User: Which surface of the NYN domain-containing protein from Archaea does this minibinder cover?

Target: MKKVVLFIDGNNFYFGLKKLYGDSRNLSLFNFKKFGEIMAGKNDLLRIFYYNASLDFSDNQEKYWKQQKFFERLKNTEKVKLILCRLQKRKIKGANQFHYVIKGDDIHLAVDMVKGAYENAFDVAVLVSGDGDFVRAVEVVQEKGKSVENAYFKSLFSWHLKQECSKSIRLTTNILDKCFDKPKPKKDLKTY

Starting binder: SDWKEIVVKYAIQILEKLAEKNGNKELLKAVFELIVSFLRRRGDSEEDIREFEERFKELLNKI

The predicted pose of the binder on its target:
Amino acid sequence: MKKVVLFIDGNNFYFGLKKLYGDSRNLSLFNFKKFGEIMAGKNDLLRIFYYNASLDFSDNQEKYWKQQKFFERLKNTEKVKLILCRLQKRKIKGANQFHYVIKGDDIHLAVDMVKGAYENAFDVAVLVSGDGDFVRAVEVVQEKGKSVENAYFKSLFSWHLKQECSKSIRLTTNILDKCFDKPKPKKDLKTY
Amino acid sequence: SDWKEIVVKYAIQILEKLAEKNGNKELLKAVFELIVSFLRRRGDSEEDIREFEERFKELLNKI
Repeated sequence: MKKVVLFIDGNNFYFGLKKLYGDSRNLSLFNFKKFGEIMAGKNDLLRIFYYNASLDFSDNQEKYWKQQKFFERLKNTEKVKLILCRLQKRKIKGANQFHYVIKGDDIHLAVDMVKGAYENAFDVAVLVSGDGDFVRAVEVVQEKGKSVENAYFKSLFSWHLKQECSKSIRLTTNILDKCFDKPKPKKDLKTY
Repeated sequence: SDWKEIVVKYAIQILEKLAEKNGNKELLKAVFELIVSFLRRRGDSEEDIREFEERFKELLNKI
């Protein structure tokens, strides 16, 4: 039985879901444990890592609160670990200068995949992203004798990732519909 | 106090945590080269990358 760990590029995944479903689904009902089980198939799902940079509250308050609600459910999901990455933003007082906020979430994901390969933490890494910047990390993991499978959205596709990974899985509504929980009825006192 | 100094400090902190947990120099070098590849694709200057390289060499000498 092979050991499987998922590495989810959070911005890529959330944007992919949003593009695929729009407003037809409540994305906060997406169950990442069900998703991980489908991706692992017959193999042993050990862990789901979800990497994201936090939105700045002052930039867009409505999007910030939607993201926080999504993260709250994610944090409460078994086997899921949310990893938030952010460098401090500093404003130089009285000047027209400011520091860039540098997001390290993609670097952190790539490092964790390579570290896991060196430590024999998994047999298969499922990279959930279409970002070709991960190709070098994939090469390193496979050089250590581990498999990398690529799960991706059609709208966020990298041919180089698909070519480099040992297996590719396109994320469609047929697959992802099974991952949404049903909304709770009104106080479930009269429901099944 | 420059934002680029903050980036180099972040990259070194990743490597320092790895060194604490696992003294495998092969892993540290693989991670170093991976981070350099990300920095170059983002257009960081070769001067900043060289500073990162020097700080990495100092880290290796301490373990």

Model: The binder's first two helices cover a mostly helical target surface. Ile107, Ala110 and Val111 form its hydrophobic middle, with Asp106 and Asp133 to one side, Lys115 and Tyr118 to the other, and Ile102 on an adjoining strand. The binder ends at residue 63, so higher numbers always belong to the target. All structures and binding effects here are model predictions, with no experiment behind them.

User: The first round makes Glu26 to Ile and Ala30 to Gly. What happens?

Model: Both helix 2 residues lie against the target's Tyr118. The pair brings a large predicted loss, leaving no reliable pose. Glycine may weaken the helix and remove a snug methyl group, but the edits are not separated here.

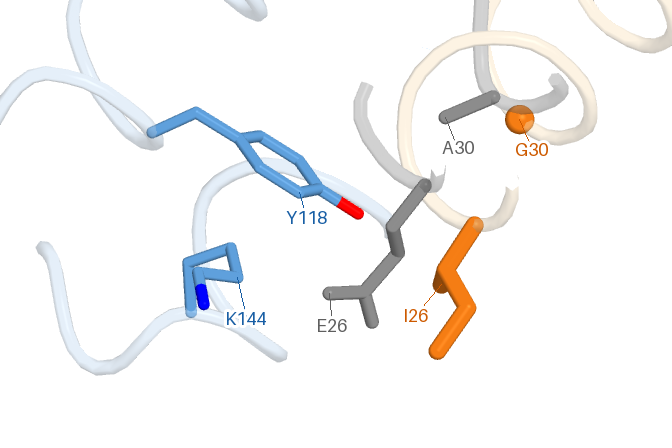
Glu26 to Ile and Ala30 to Gly near target Tyr118 and Lys144, with old side chains gray, new ones orange and target residues blue. Throughout, dashed lines are the polar contacts of just the one model drawn; some don't hold up in repeat predictions, and the text doesn't count them.

User: What about Leu27 to Thr, Phe38 to Tyr and Arg41 to Ile?

Model: On helix 2, Leu27 touches Tyr118, Phe38 sits among Asp106, Ile107, Ala110, Asp133 and Phe134, and Arg41 forms a salt bridge with Asp133. The calculation strongly disfavors this set. No dependable pose remains, so blame cannot be assigned.

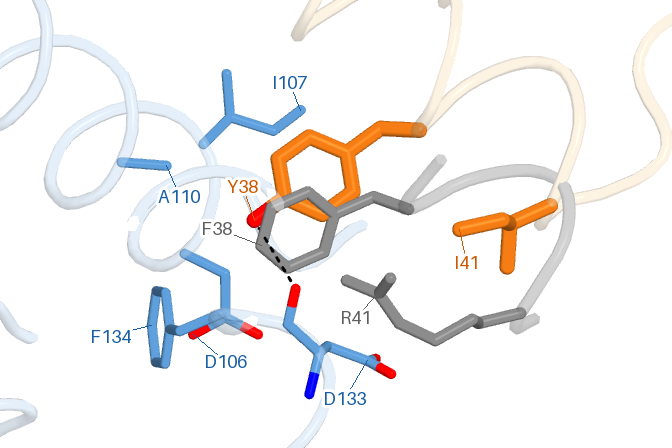
Phe38 to Tyr and Arg41 to Ile near target Asp106, Ile107 and Asp133.

User: And Ile14 to Met?

Model: Ile14, on helix 1, rests against the target's Val111. Predicted binding is essentially unchanged, so the parent, the best design so far, stays. Methionine keeps that contact, suggesting either hydrophobic shape fits.

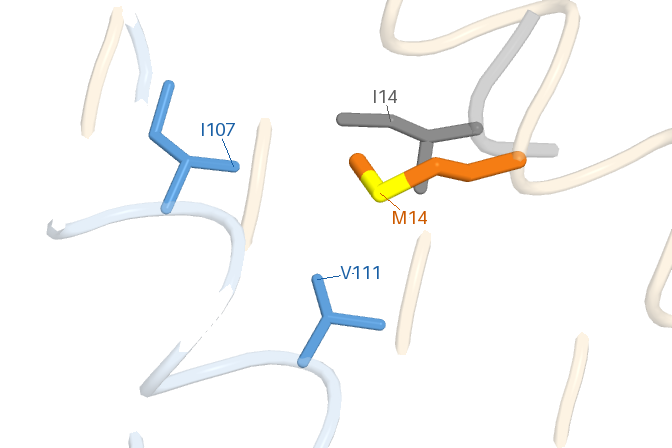
Ile14 to Met beside target Ile107 and Val111.

User: How do Leu18 to Ala and Glu26 to Met fare?

Model: Leu18, on helix 1, leans on Lys115, and Glu26 on Tyr118. Together the edits are predicted to destabilize the complex. Both new residues only graze those partners, although binder Leu27 now reaches Lys115. Thinner packing along this edge may be the cost.

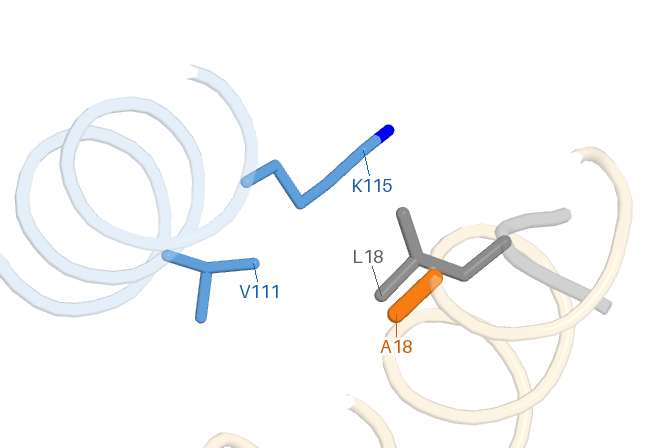
Leu18 to Ala near target Val111 and Lys115.

User: Suppose we take Leu18 to Met with Arg42 to Lys?

Model: Leu18 contacts Lys115, while Arg42, on helix 2, pairs with Asp106 and hydrogen-bonds to the Lys103 backbone. The calculation has no real preference, and the parent stands. Met18 just brushes Val111. Lys42 loses the hydrogen bond but touches Ile102 and bridges Asp106 and Asp133, so keeping the positive charge may suffice.

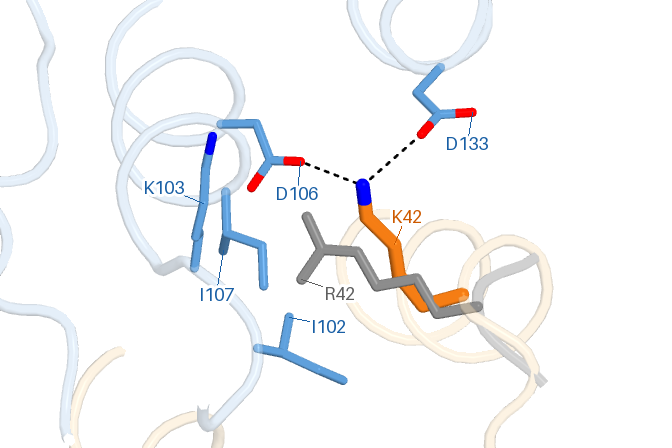
Arg42 to Lys near target Ile102, Asp106 and Asp133.

User: What comes of Tyr10 to Gln, Phe38 to Leu and Arg41 to Asn?

Model: Tyr10, on helix 1, covers Gly104, Phe38 lies in the patch around Ile107, and Arg41 pairs with Asp133. There is no clear predicted gain or loss, and the parent is kept. Gln10 and Asn41 make only glancing contact, Leu38 retains Ile107 and Asp133, and binder Leu34 adds Val114. The contacts do not explain why losing so much costs so little.

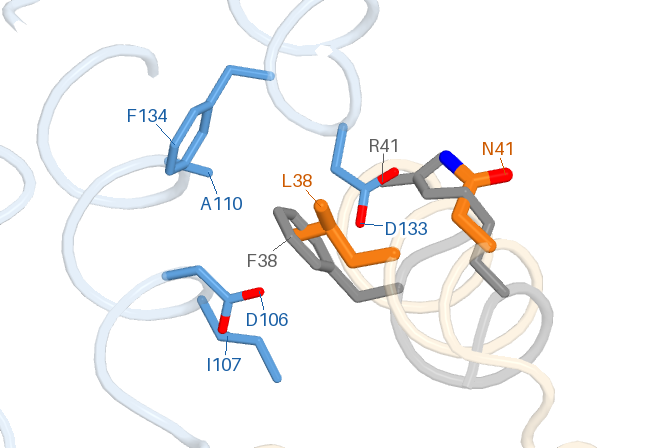
Phe38 to Leu and Arg41 to Asn near target Ile107, Asp133 and Phe134.

User: And Ala11 to Met?

Model: Ala11, on helix 1, has no lasting contact with the target. The edit gives a predicted gain, and this design becomes the parent. Met11 reaches Ile102 and Ile107, probably covering hydrophobic surface that alanine is too short to meet. Binder Tyr10 also gains Ile102, and Asn22 hydrogen-bonds to Glu119.

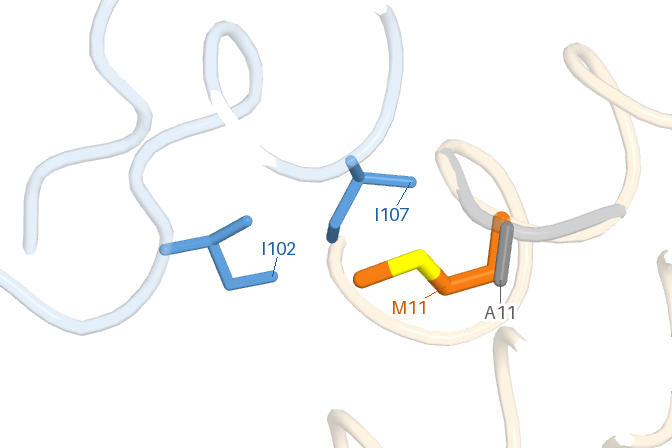
Ala11 to Met beside target Ile102 and Ile107.

User: What do Ala30 to Trp and Arg42 to Lys do?

Model: Ala30 sits against Tyr118, and Arg42 pairs with Asp106. The combination is predicted to destabilize the complex severely, with no trustworthy pose. Since Lys42 is tolerated in an earlier pairing, the likelier cause is tryptophan crowding a space suited to alanine.

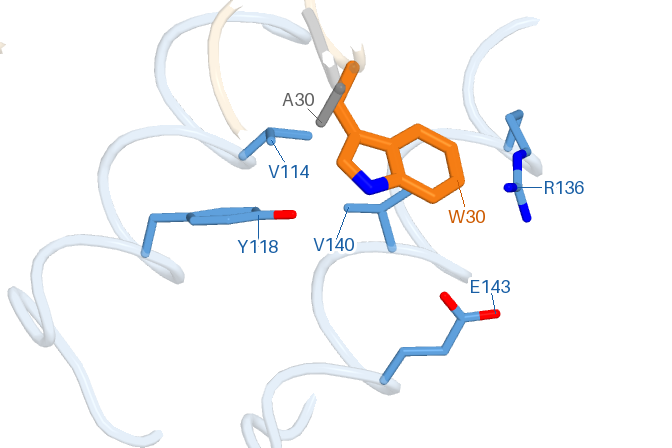
Ala30 to Trp near target Val114, Tyr118 and Arg136.

User: How about Val7 to Leu, Asn22 to Thr and Ser37 to Tyr?

Model: Val7, on helix 1, touches Ile102, loop residue Asn22 bonds to Glu119, and Ser37, on helix 2, skims Arg136. The calculation favors the set, and all three edits enter the parent. Leu7 keeps Ile102, Thr22 gives up the hydrogen bond, and Tyr37 lies against Arg136. An aromatic ring suits arginine's flat, charged end and may help, though no edit is isolated.

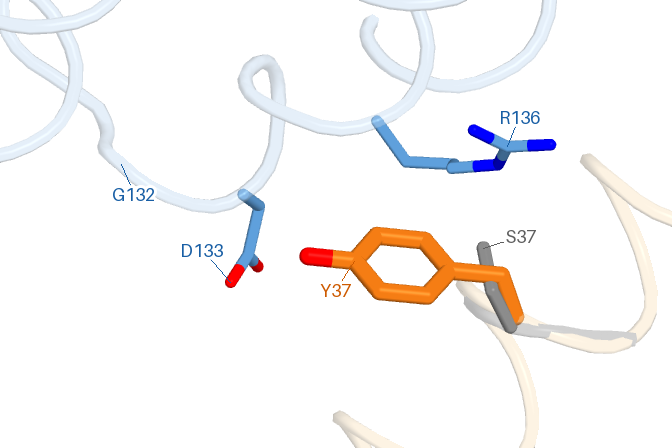
Ser37 to Tyr near target Gly132, Asp133 and Arg136.

User: And Tyr10 to His with Ile14 to Met?

Model: Tyr10 now touches Gln88, Ile102 and Gly104 and hydrogen-bonds to His108, while Ile14 meets His108 and Val111. The result is a predicted loss. Met14 keeps its partners, but His10 has no stable contact, and binder Trp3 leaves Lys89, Arg90 and Ile102. Met14 alone is neutral earlier, which points to His10. Gln10 is tolerated in an earlier set, so tyrosine may matter more in this parent, where it touches more.

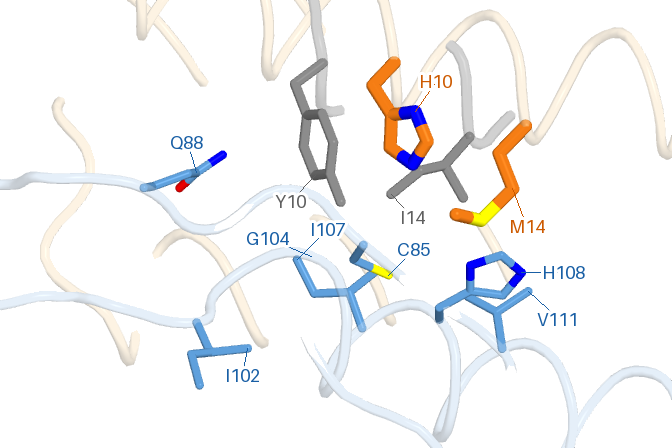
Tyr10 to His and Ile14 to Met near target Gln88, Ile102, His108 and Val111.

User: What about Glu33 to Asn and Leu39 to Met?

Model: Neither helix 2 residue steadily touches the target. The pair is predicted to stabilize the complex, and both edits are carried forward. The new residues make no steady contact either. Binder Asp2 gains a salt bridge with Arg90, but that distant change does not readily explain the result.

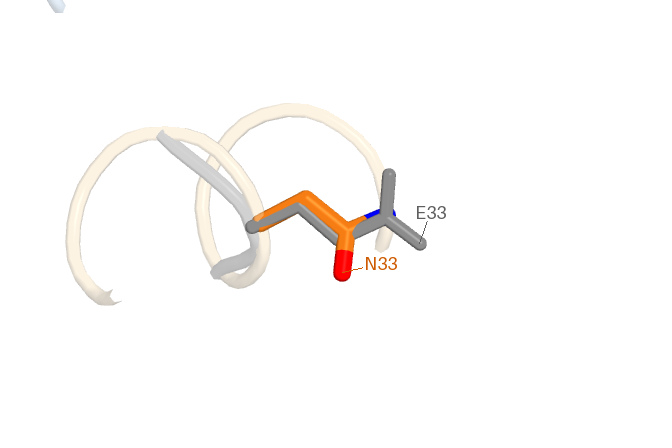
Glu33 to Asn, with no target residue close enough to draw.

User: And Leu60 to Met?

Model: Leu60, on helix 3, is off the interface. The prediction hardly moves, so the parent remains. Met60 also makes no lasting target contact, consistent with a conservative swap away from the site.

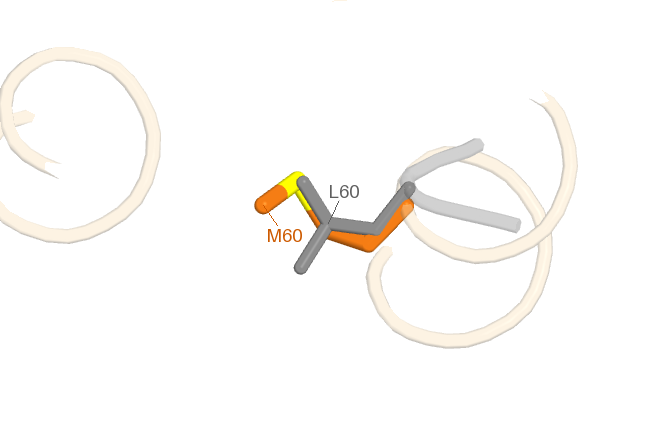
Leu60 to Met, with no target residue near enough to show.

User: What follows from Ile14 to Thr and Leu34 to Phe?

Model: Ile14 meets His108 and Val111, while Leu34, on helix 2, nestles among Ala110, Val111, Arg136 and Ala137. These edits are heavily disfavored by the calculation, and the pose becomes uncertain. Threonine brings polarity to a hydrophobic contact and phenylalanine may be too bulky; either could be responsible.

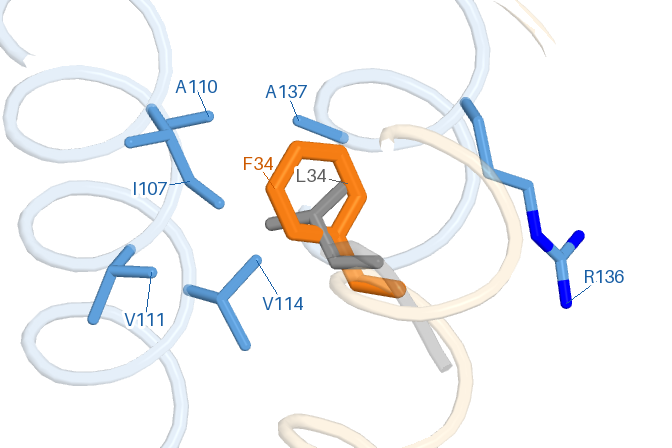
Leu34 to Phe among target Ala110, Val111, Arg136 and Ala137.

User: What does Glu26 to Ile do alone?

Model: In this parent, Glu26 only grazes Tyr118. Predicted stability stays about level, and the edit is not kept. Ile26 settles against Tyr118, while binder Asp2 loses its Arg90 bridge. This suggests Gly30 drives the first round's loss, although the parents differ.

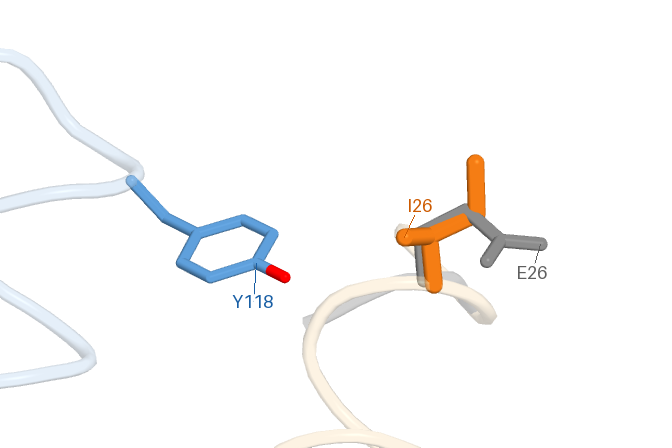
Glu26 to Ile beside target Tyr118.

User: And Leu18 to Lys with Phe38 to Tyr?

Model: Leu18 lies along Lys115, and Phe38 contacts Ile107, Ala110, Asp133 and Phe134. A predicted loss follows. Lys18 touches Val111 and pairs with Asp112, while Tyr38 hydrogen-bonds to the Asp133 backbone but leaves Phe134. Binder Ile14 loses Val111, Leu27 loses Val114, and Arg42 loses its Lys103 bond. The new polar bonds apparently fail to repay the disturbed packing.

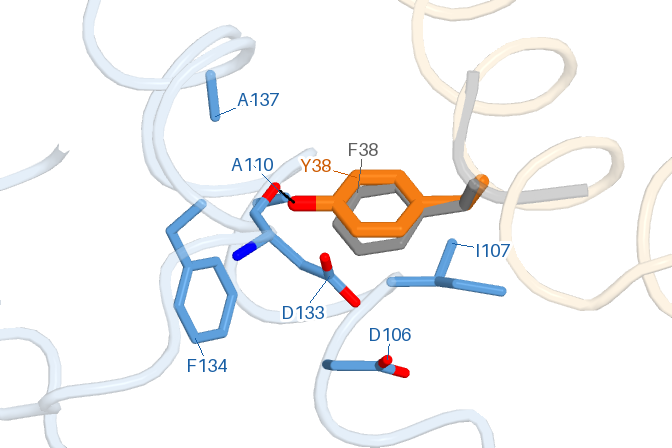
Phe38 to Tyr near target Ile107, Ala110, Asp133 and Phe134.

User: Which design comes out best, and what does this target want?

Model: The best carries Val7 to Leu, Ala11 to Met, Asn22 to Thr, Glu33 to Asn, Ser37 to Tyr and Leu39 to Met. It shows a large predicted gain over the start, with a confidently modelled interface.

Final binder: SDWKEILVKYMIQILEKLAEKTGNKELLKAVFNLIVYFMRRRGDSEEDIREFEERFKELLNKI

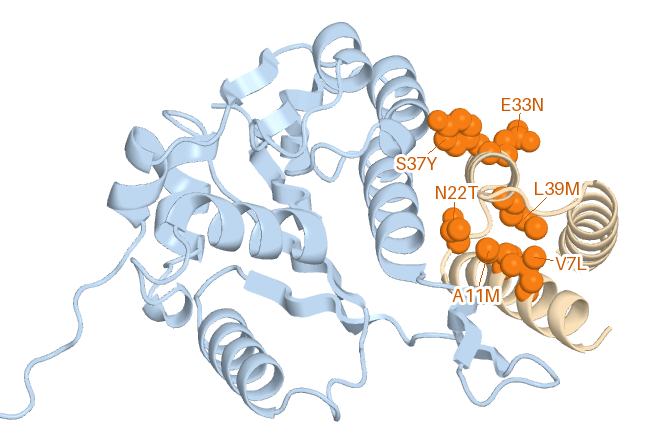
The whole final complex, with the target pale blue, the binder pale orange and changed side chains as orange spheres.

The predictions favor hydrophobic binder side chains along the target's Ile102, Ile107 and Val111: Leu7, Met11, Ile or Met at 14, Leu34 and Phe38, with Leu38 tolerated in one combination. Met11 has the clearest individual support. Leu18, Leu27 and a small Ala30 cover the Lys115 and Tyr118 edge, while Tyr10 lies over Gly104 and Tyr37 against Arg136. Positive residues at 41 and 42 complement Asp133 and Asp106, though Arg41 appears replaceable.

They lean against Gly or Trp at 30, His at 10, Thr at 14, Ala or Lys at 18, Phe at 34 and Tyr at 38. Each appears only alongside other edits, so these remain inferred cautions.